# Designing a minibinder for holo-[acyl-carrier-protein] synthase

The target is holo-[acyl-carrier-protein] synthase from Gammaproteobacteria.

Target sequence: MAVIIGIGVDIVDVNRIARLLDRFGYRFLRKILVEREFKAELSERRLAAYLAKQFAAKEAVSKALGTGVRAGVGFRSIKVLRDPYGKPYVELSGQAAEQAEMLGARFIHISLSDERDFAIAYATASSMI

Starting binder sequence: MLLEVKLHSGSGEVIEAEVVPKENGELKVEMDFEDGDSMEFDDPYEAMEFLRIVVNFKSKKKAEKFIKKLRKLVKEN

The predicted pose of the binder on its target:
């Protein structure tokens, strides 16, 4: 019985995100994030880094769930939230939750980091904590 | 209209993208979204970056096919 069912990693160029945010603002942001993931009062630079981390996390989780060719798993079905201590965690809904259940993946764990020009996310899908 | 494609966003919404020549011969990309929003990309490379970010995993292969064709058109133009 596999404890780790899948893993995923993604790296994102923050400048690509920043350019699209500069051009389209909220219209672009809401294509990726749901309202619960919005952060108020970030500078443009911090918002670009944040959105890059959110995007990378959603991609990493999608890869960990093995959703490449099979799924209608979308970015809004994978919520990346923060606990009161700022630790990122994942809530799945819709197609993402269905995929996780089908695989026996009861837990999603993520780790996020960013440095100047890049954001990286790592995700595991597991049957046990 | 030189190319068009129907894709799905990360939210599952339909995106209809089309490549249209401008009167000056340059190319632009127009996108219509299921929620009534629309976007215009005077720079085709910006449209390529946008699609790589916003399309869901189901549409990634189809989006890359479209991007490849668009890149060829931009080079020929």

All structures and binding outcomes here are computed predictions, and none has been measured.

## The binder's first helix and its loops

Trial 1. Ile53, in the binder's first helix, rests against target Ile17, Phe28, Ile32 and Phe55. After Ile53Phe, how well does the design bind?

Prediction: Probably better than before. Phe53 gives up target Ile32, keeps the other contacts and also reaches Val12, Arg16 and Leu20. The larger ring likely fills this mostly nonpolar patch more completely. The variant becomes the parent, the best design so far and the basis for further mutations.

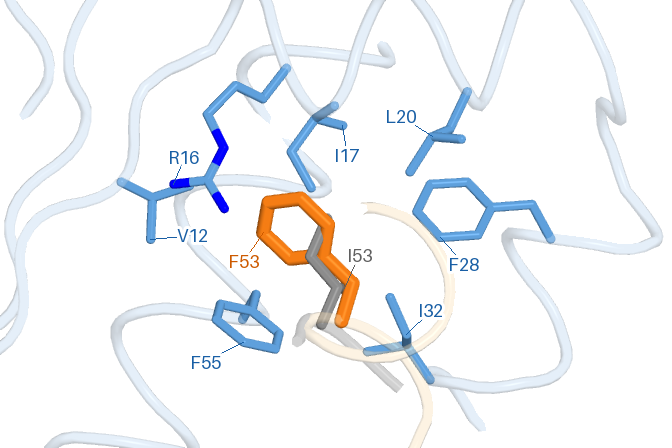
Ile53Phe, with the old side chain gray, the new one orange, and target residues including Val12, Leu20, Phe28 and Phe55 blue. Throughout, dashed lines are the polar contacts of just the one model drawn; the text goes by what most predictions agree on, which may be fewer bonds.

Trial 2. Binder Gly10 makes backbone hydrogen bonds with target Phe75 and Arg76, binder Ser11 touches Arg76, and binder Glu18 has no steady contact. Does combining Gly10Pro, Ser11Asp and Glu18Arg reduce the hold on the target?

Prediction: No, the hold is expected to become firmer. Pro10 trades the backbone bonds for packing against target Phe75. Asp11 touches target Gly74 and engages Arg76 through a salt bridge and a hydrogen bond to its backbone, while Arg18 finds no partner. Binder Phe57 gains a backbone bond to target Val69, although the helix loses some packing. A stiffer loop and better charge pairing may both help, but neither is tested alone. All three mutations carry forward.

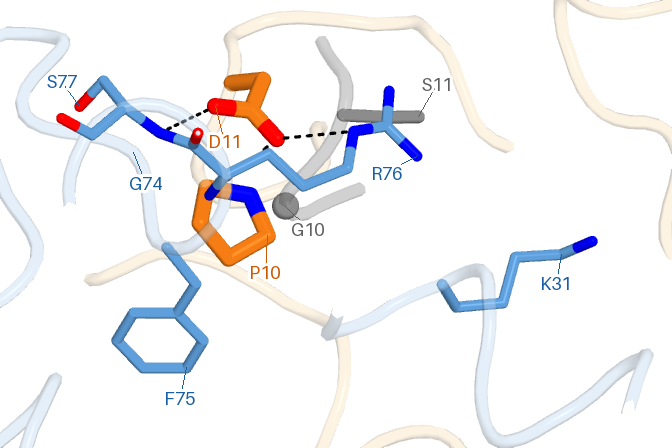
Gly10Pro and Ser11Asp beside target Gly74, Phe75 and Arg76.

Trial 3. Binder Glu16 has no lasting contact, and binder Phe57 bonds backbone to backbone with target Val69. For binding, is Glu16Ile with Phe57Gly an upgrade or a downgrade?

Prediction: A computed upgrade. Ile16 stays out of contact and Gly57 keeps the backbone bond. Binder Asn56 now meets target Glu59 and Val69, and binder Val54 meets target Phe28, though binder Asp11 loses its salt bridge. Glycine may let the loop settle closer, but the mutations' effects cannot be separated. Both join the parent.

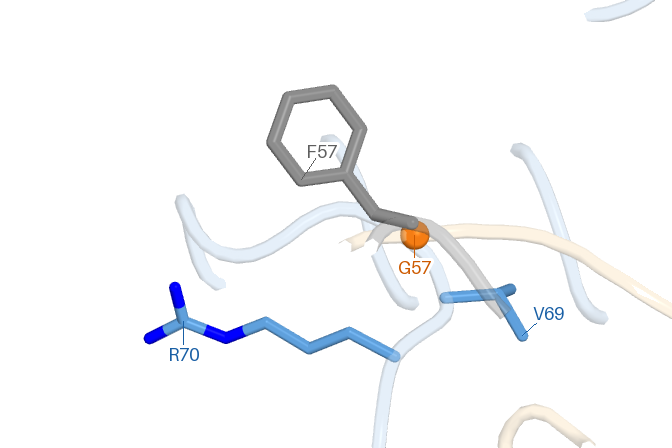
Phe57Gly near target Val69 and Arg70.

Trial 4. Binder Pro10 touches target Val69 and Phe75, with backbone contacts to Ala71 and Gly72, while binder Phe53 fills the nonpolar patch. How well does the design bind after Pro10Phe and Phe53Glu?

Prediction: Probably far less well. No reliable bound arrangement emerges, so new contacts cannot be assigned. Burying glutamate's charge among nonpolar side chains is a plausible cost, and phenylalanine may also crowd the loop. The parent stays.

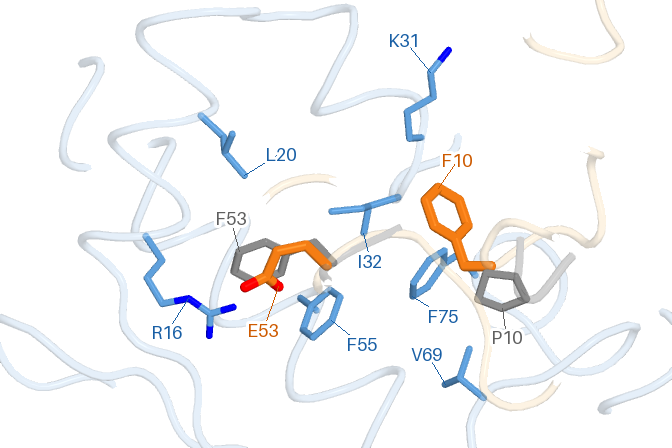
Pro10Phe and Phe53Glu laid onto the parent's pose, near target Leu20, Phe55, Val69 and Phe75.

## The helix flank and the strands

Trial 5. On the binder's helix, Tyr45 has no steady contact and Arg52 only grazes target Arg16. Do Tyr45Asp and Arg52Asp loosen the binder's hold?

Prediction: No, the modelled hold is firmer. Asp52 forms a salt bridge with Arg16, while Asp45 remains out of contact. Binder Glu49 engages target Arg16 and Arg19, and the backbone of binder Glu40 bonds to target Arg23. Binder residues 54, 56 and 57 give up some contacts. Replacing repulsion with attraction at 52 is a likely benefit, and Asp45 may complement the arginine-rich surface from a distance. Both are kept.

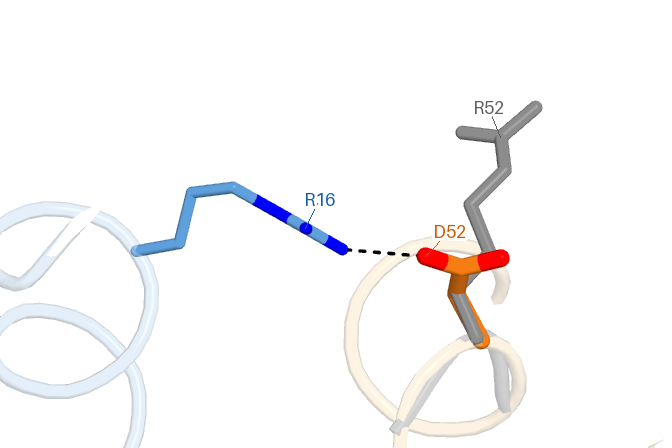
Arg52Asp beside target Arg16.

Trial 6. Binder Asp11 hydrogen-bonds to the backbone of target Phe75 and Arg76, binder Glu13 pairs with Arg76, and binder Phe41 leans on target Phe24. Is the variant with Asp11Leu, Glu13Asp and Phe41Tyr an upgrade or a downgrade?

Prediction: A large expected downgrade, with the binder's placement left uncertain. Leucine's side chain cannot hydrogen-bond, aspartate has less reach than glutamate, and tyrosine brings a hydroxyl to a nonpolar contact. Any of these could contribute, and none is kept.

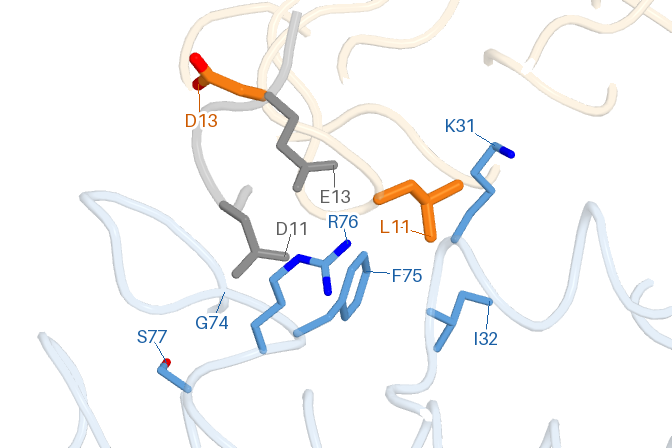
Asp11Leu and Glu13Asp laid onto the parent's pose, near target Gly74, Phe75 and Arg76.

Trial 7. His8, on the binder's first strand, makes no lasting contact with the target. After His8Tyr, how well does the design bind?

Prediction: Probably about as well as before. Tyr8 finds no partner either, which likely explains the lack of effect. The parent keeps His8.

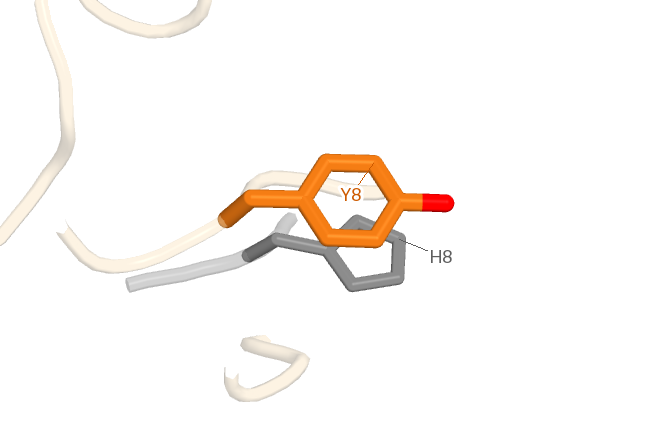
His8Tyr, with no target residue close enough to be drawn.

## The nonpolar patch and its charged surroundings

Trial 8. Binder Asp45 has no steady contact, whereas binder Phe53 touches target Val12, Arg16, Ile17, Leu20, Phe28 and Phe55. Do Asp45Tyr and Phe53Leu weaken the hold?

Prediction: Yes, the computed hold is greatly reduced. Leu53 reaches only target Arg16, Ile17 and Phe55, and Tyr45 has no partner. Binder Glu40 loses its bond to target Arg23, though binder Asn56 regains target Glu59. Thinner packing and the loss of a negative charge may both matter. The parent is unchanged.

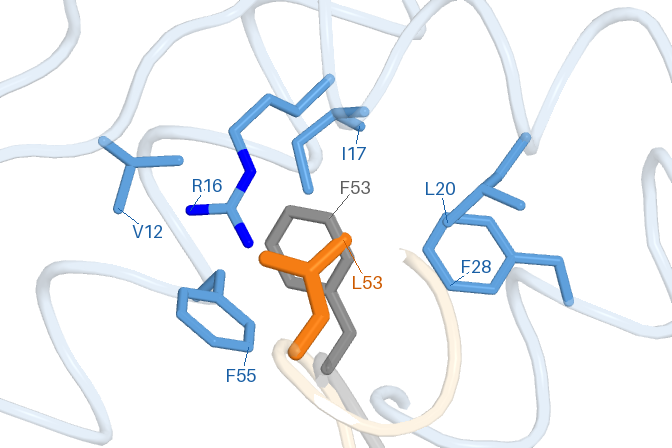
Phe53Leu among target Val12, Arg16, Ile17, Leu20, Phe28 and Phe55.

Trial 9. Binder Asp11 lies against target Gly74, Phe75 and Arg76, hydrogen-bonding to that stretch of backbone. For binding, is Asp11Glu a step up or a step down?

Prediction: A step down in the model. Glu11 keeps the hydrogen bonds but no longer packs against Phe75, while binder Pro10 gains a backbone contact with target Gly72. Since the charge is the same, the longer side chain probably fits less snugly. Asp11 stays.

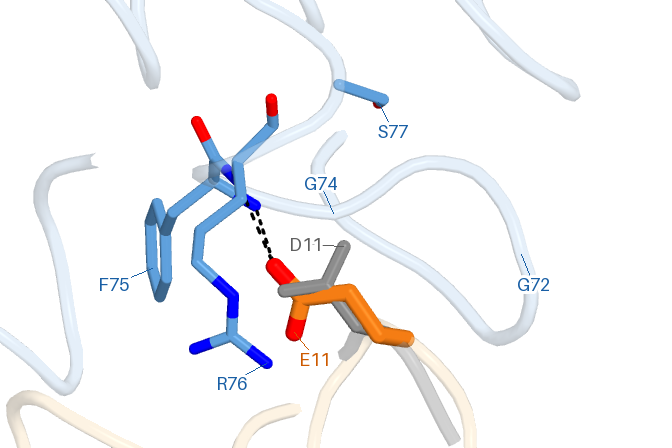
Asp11Glu beside target Gly72, Gly74, Phe75 and Arg76.

Trial 10. Binder Asp11 holds the backbone of target Phe75 and Arg76, and binder Asp37, on the fourth strand, forms salt bridges with target Arg27 and Lys31. How does binding fare after Asp11Ser and Asp37Arg?

Prediction: Probably far worse, and no dependable complex is found. Arginine would put a positive charge opposite positive partners. Earlier designs tolerate Ser11, which makes the charge reversal a reasonable suspect, but this trial does not isolate it. Both mutations are dropped.

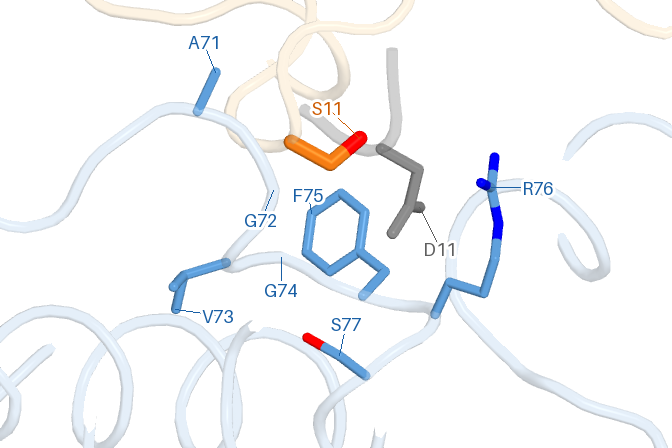
Asp11Ser beside the target stretch from Ala71 to Ser77.

Trial 11. Glu49, on the binder's helix, forms salt bridges with target Arg16 and Arg19. Does Glu49Ile reduce the hold on the target?

Prediction: No, the expected hold is about the same. Ile49 rests against target Arg16 and Leu20, and binder Asp43 takes over the pairing with Arg19. These gains may offset the lost salt bridges. The parent keeps Glu49.

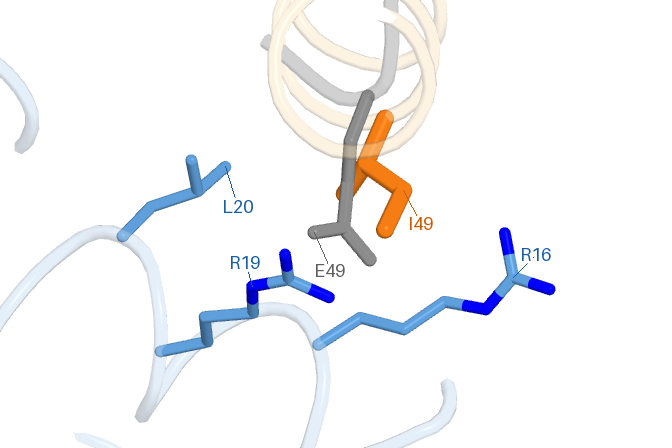
Glu49Ile near target Arg16, Arg19 and Leu20.

## Around the target's phenylalanines

Trial 12. Met39, on the binder's fourth strand, touches target Phe24, and binder Phe53 covers the patch around target Phe28 and Phe55. Is Met39Leu with Phe53Glu an upgrade or a downgrade?

Prediction: A steep computed downgrade, with no trustworthy placement of the binder. Leu39 preserves nonpolar character, so a buried Glu53 seems the likelier problem, although neither is tried alone. The parent stands.

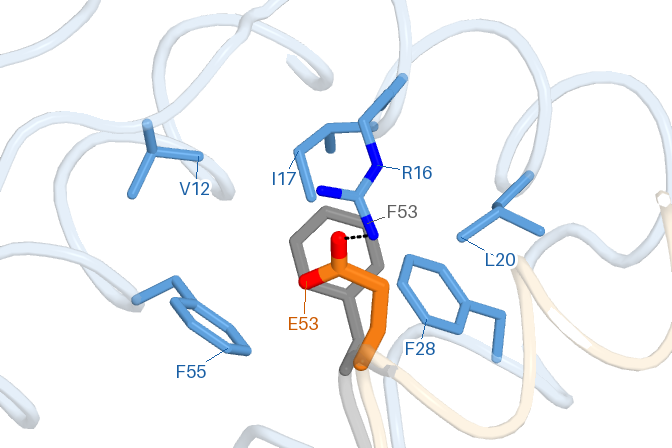
Phe53Glu among target Val12, Ile17, Leu20, Phe28 and Phe55.

Trial 13. Binder Asp11 bonds to the backbone of target Phe75 and Arg76, while binder Phe53 occupies the nonpolar patch. After Asp11Asn and Phe53Glu, how well does the design bind?

Prediction: Probably much less well, and the complex is too uncertain to show contacts. Asparagine can still hydrogen-bond but lacks the charge that may suit target Arg76. The result resembles the other Glu53 variants, consistent with a penalty for buried charge, though each carries a second mutation. Neither change is kept.

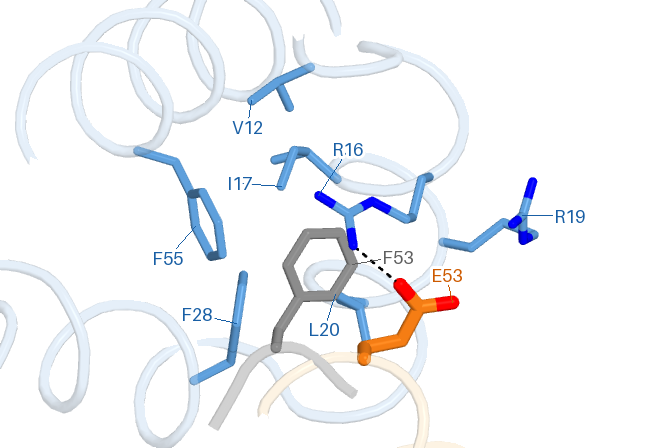
Phe53Glu near target Arg16, Arg19, Leu20, Phe28 and Phe55.

Trial 14. Along the binder's helix, Phe50 touches target Leu20 and Phe28, Asp52 pairs with target Arg16, and Val54 touches target Lys31. Do Phe50Asp, Asp52Glu and Val54Asp reduce the hold?

Prediction: Yes, the modelled hold drops sharply, and no convincing complex emerges. Acids at 50 and 54 likely spoil the helix's nonpolar face, even against such a basic target. The contribution of Glu52 is unknown. All three are discarded.

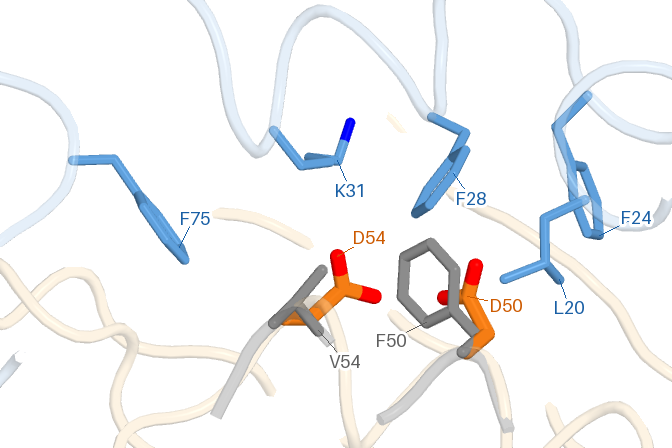
Phe50Asp and Val54Asp laid onto the parent's pose, near target Leu20, Phe24, Phe28 and Lys31.

Trial 15. Binder Pro10 nestles against target Val69 and Phe75. For binding, is Pro10Trp an upgrade or a downgrade?

Prediction: An expected downgrade. Trp10 keeps those partners and adds target Glu59, so the contacts alone do not explain the result. Proline's rigidity may be worth more to this loop than extra surface. Pro10 stays.

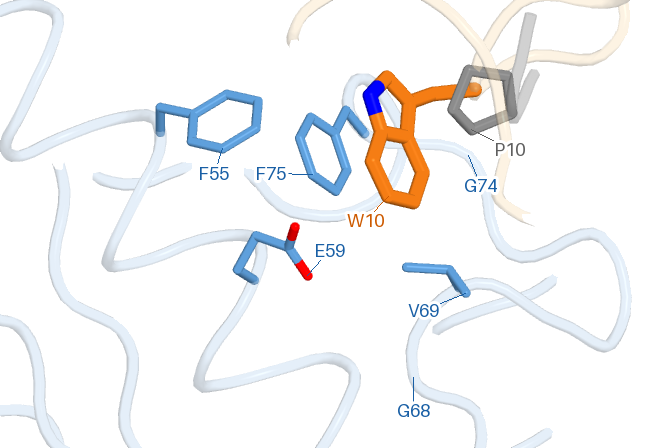
Pro10Trp near target Glu59, Val69 and Phe75.

Trial 16. Binder Phe53 spans target Val12, Arg16, Ile17, Leu20, Phe28 and Phe55. How well does the design bind after Phe53Leu alone?

Prediction: Probably less well than before. Leu53 misses target Val12 and Leu20, much as the original isoleucine does, suggesting that the ring's reach matters. Binder Glu49 also loses its salt bridge to target Arg16. The decline is smaller than in trial 8, which implies that Asp45 helps despite lacking a steady contact, at least alongside Leu53. The parent keeps Phe53.

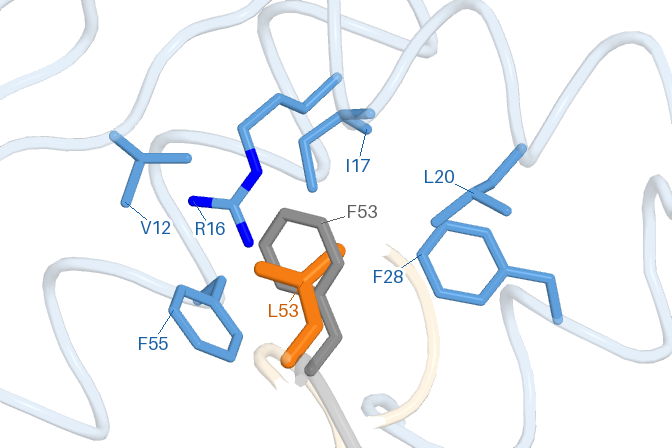
Phe53Leu facing target Val12, Arg16, Ile17, Leu20, Phe28 and Phe55.

## The interface as a whole

The best design is the parent from trial 5, predicted to bind far better than the start. It carries Gly10Pro, Ser11Asp, Glu16Ile, Glu18Arg, Tyr45Asp, Arg52Asp, Ile53Phe and Phe57Gly, and its interface is modelled with confidence.

Final binder sequence: MLLEVKLHSPDGEVIIARVVPKENGELKVEMDFEDGDSMEFDDPDEAMEFLDFVVNGKSKKKAEKFIKKLRKLVKEN

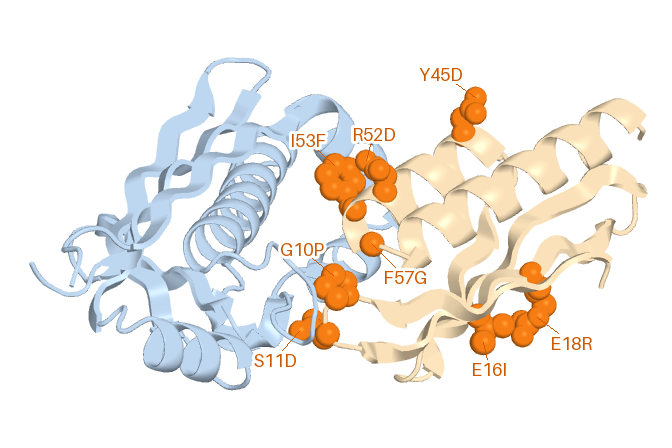
The whole final complex, with the target pale blue, the binder pale orange and side chains that differ from the start as orange spheres.

The predictions favor a nonpolar center on the binder's helix. Phenylalanine at 53 has the clearest support, outperforming both isoleucine and leucine, and binder Phe50 and Val54 extend that face. On the fourth strand, binder Met39 and Phe41 cover target Phe24.

Around that center, they favor acidic side chains facing the target's arginines and Lys31, at binder positions 13, 35, 37, 46 and 52, with Asp45 possibly helping from farther away. This rests on modelled contacts and combined mutations, and position 49 accepts isoleucine about as well as glutamate. In the binder's loop, they favor compact proline at 10 and short aspartate at 11, set against target Phe75 and Arg76.

The changes to avoid, according to the predictions, are a smaller side chain at 53, bulk at 10 and extra length at 11. Less directly, they also argue against acids at 50, 53 or 54 and a positive charge at 37.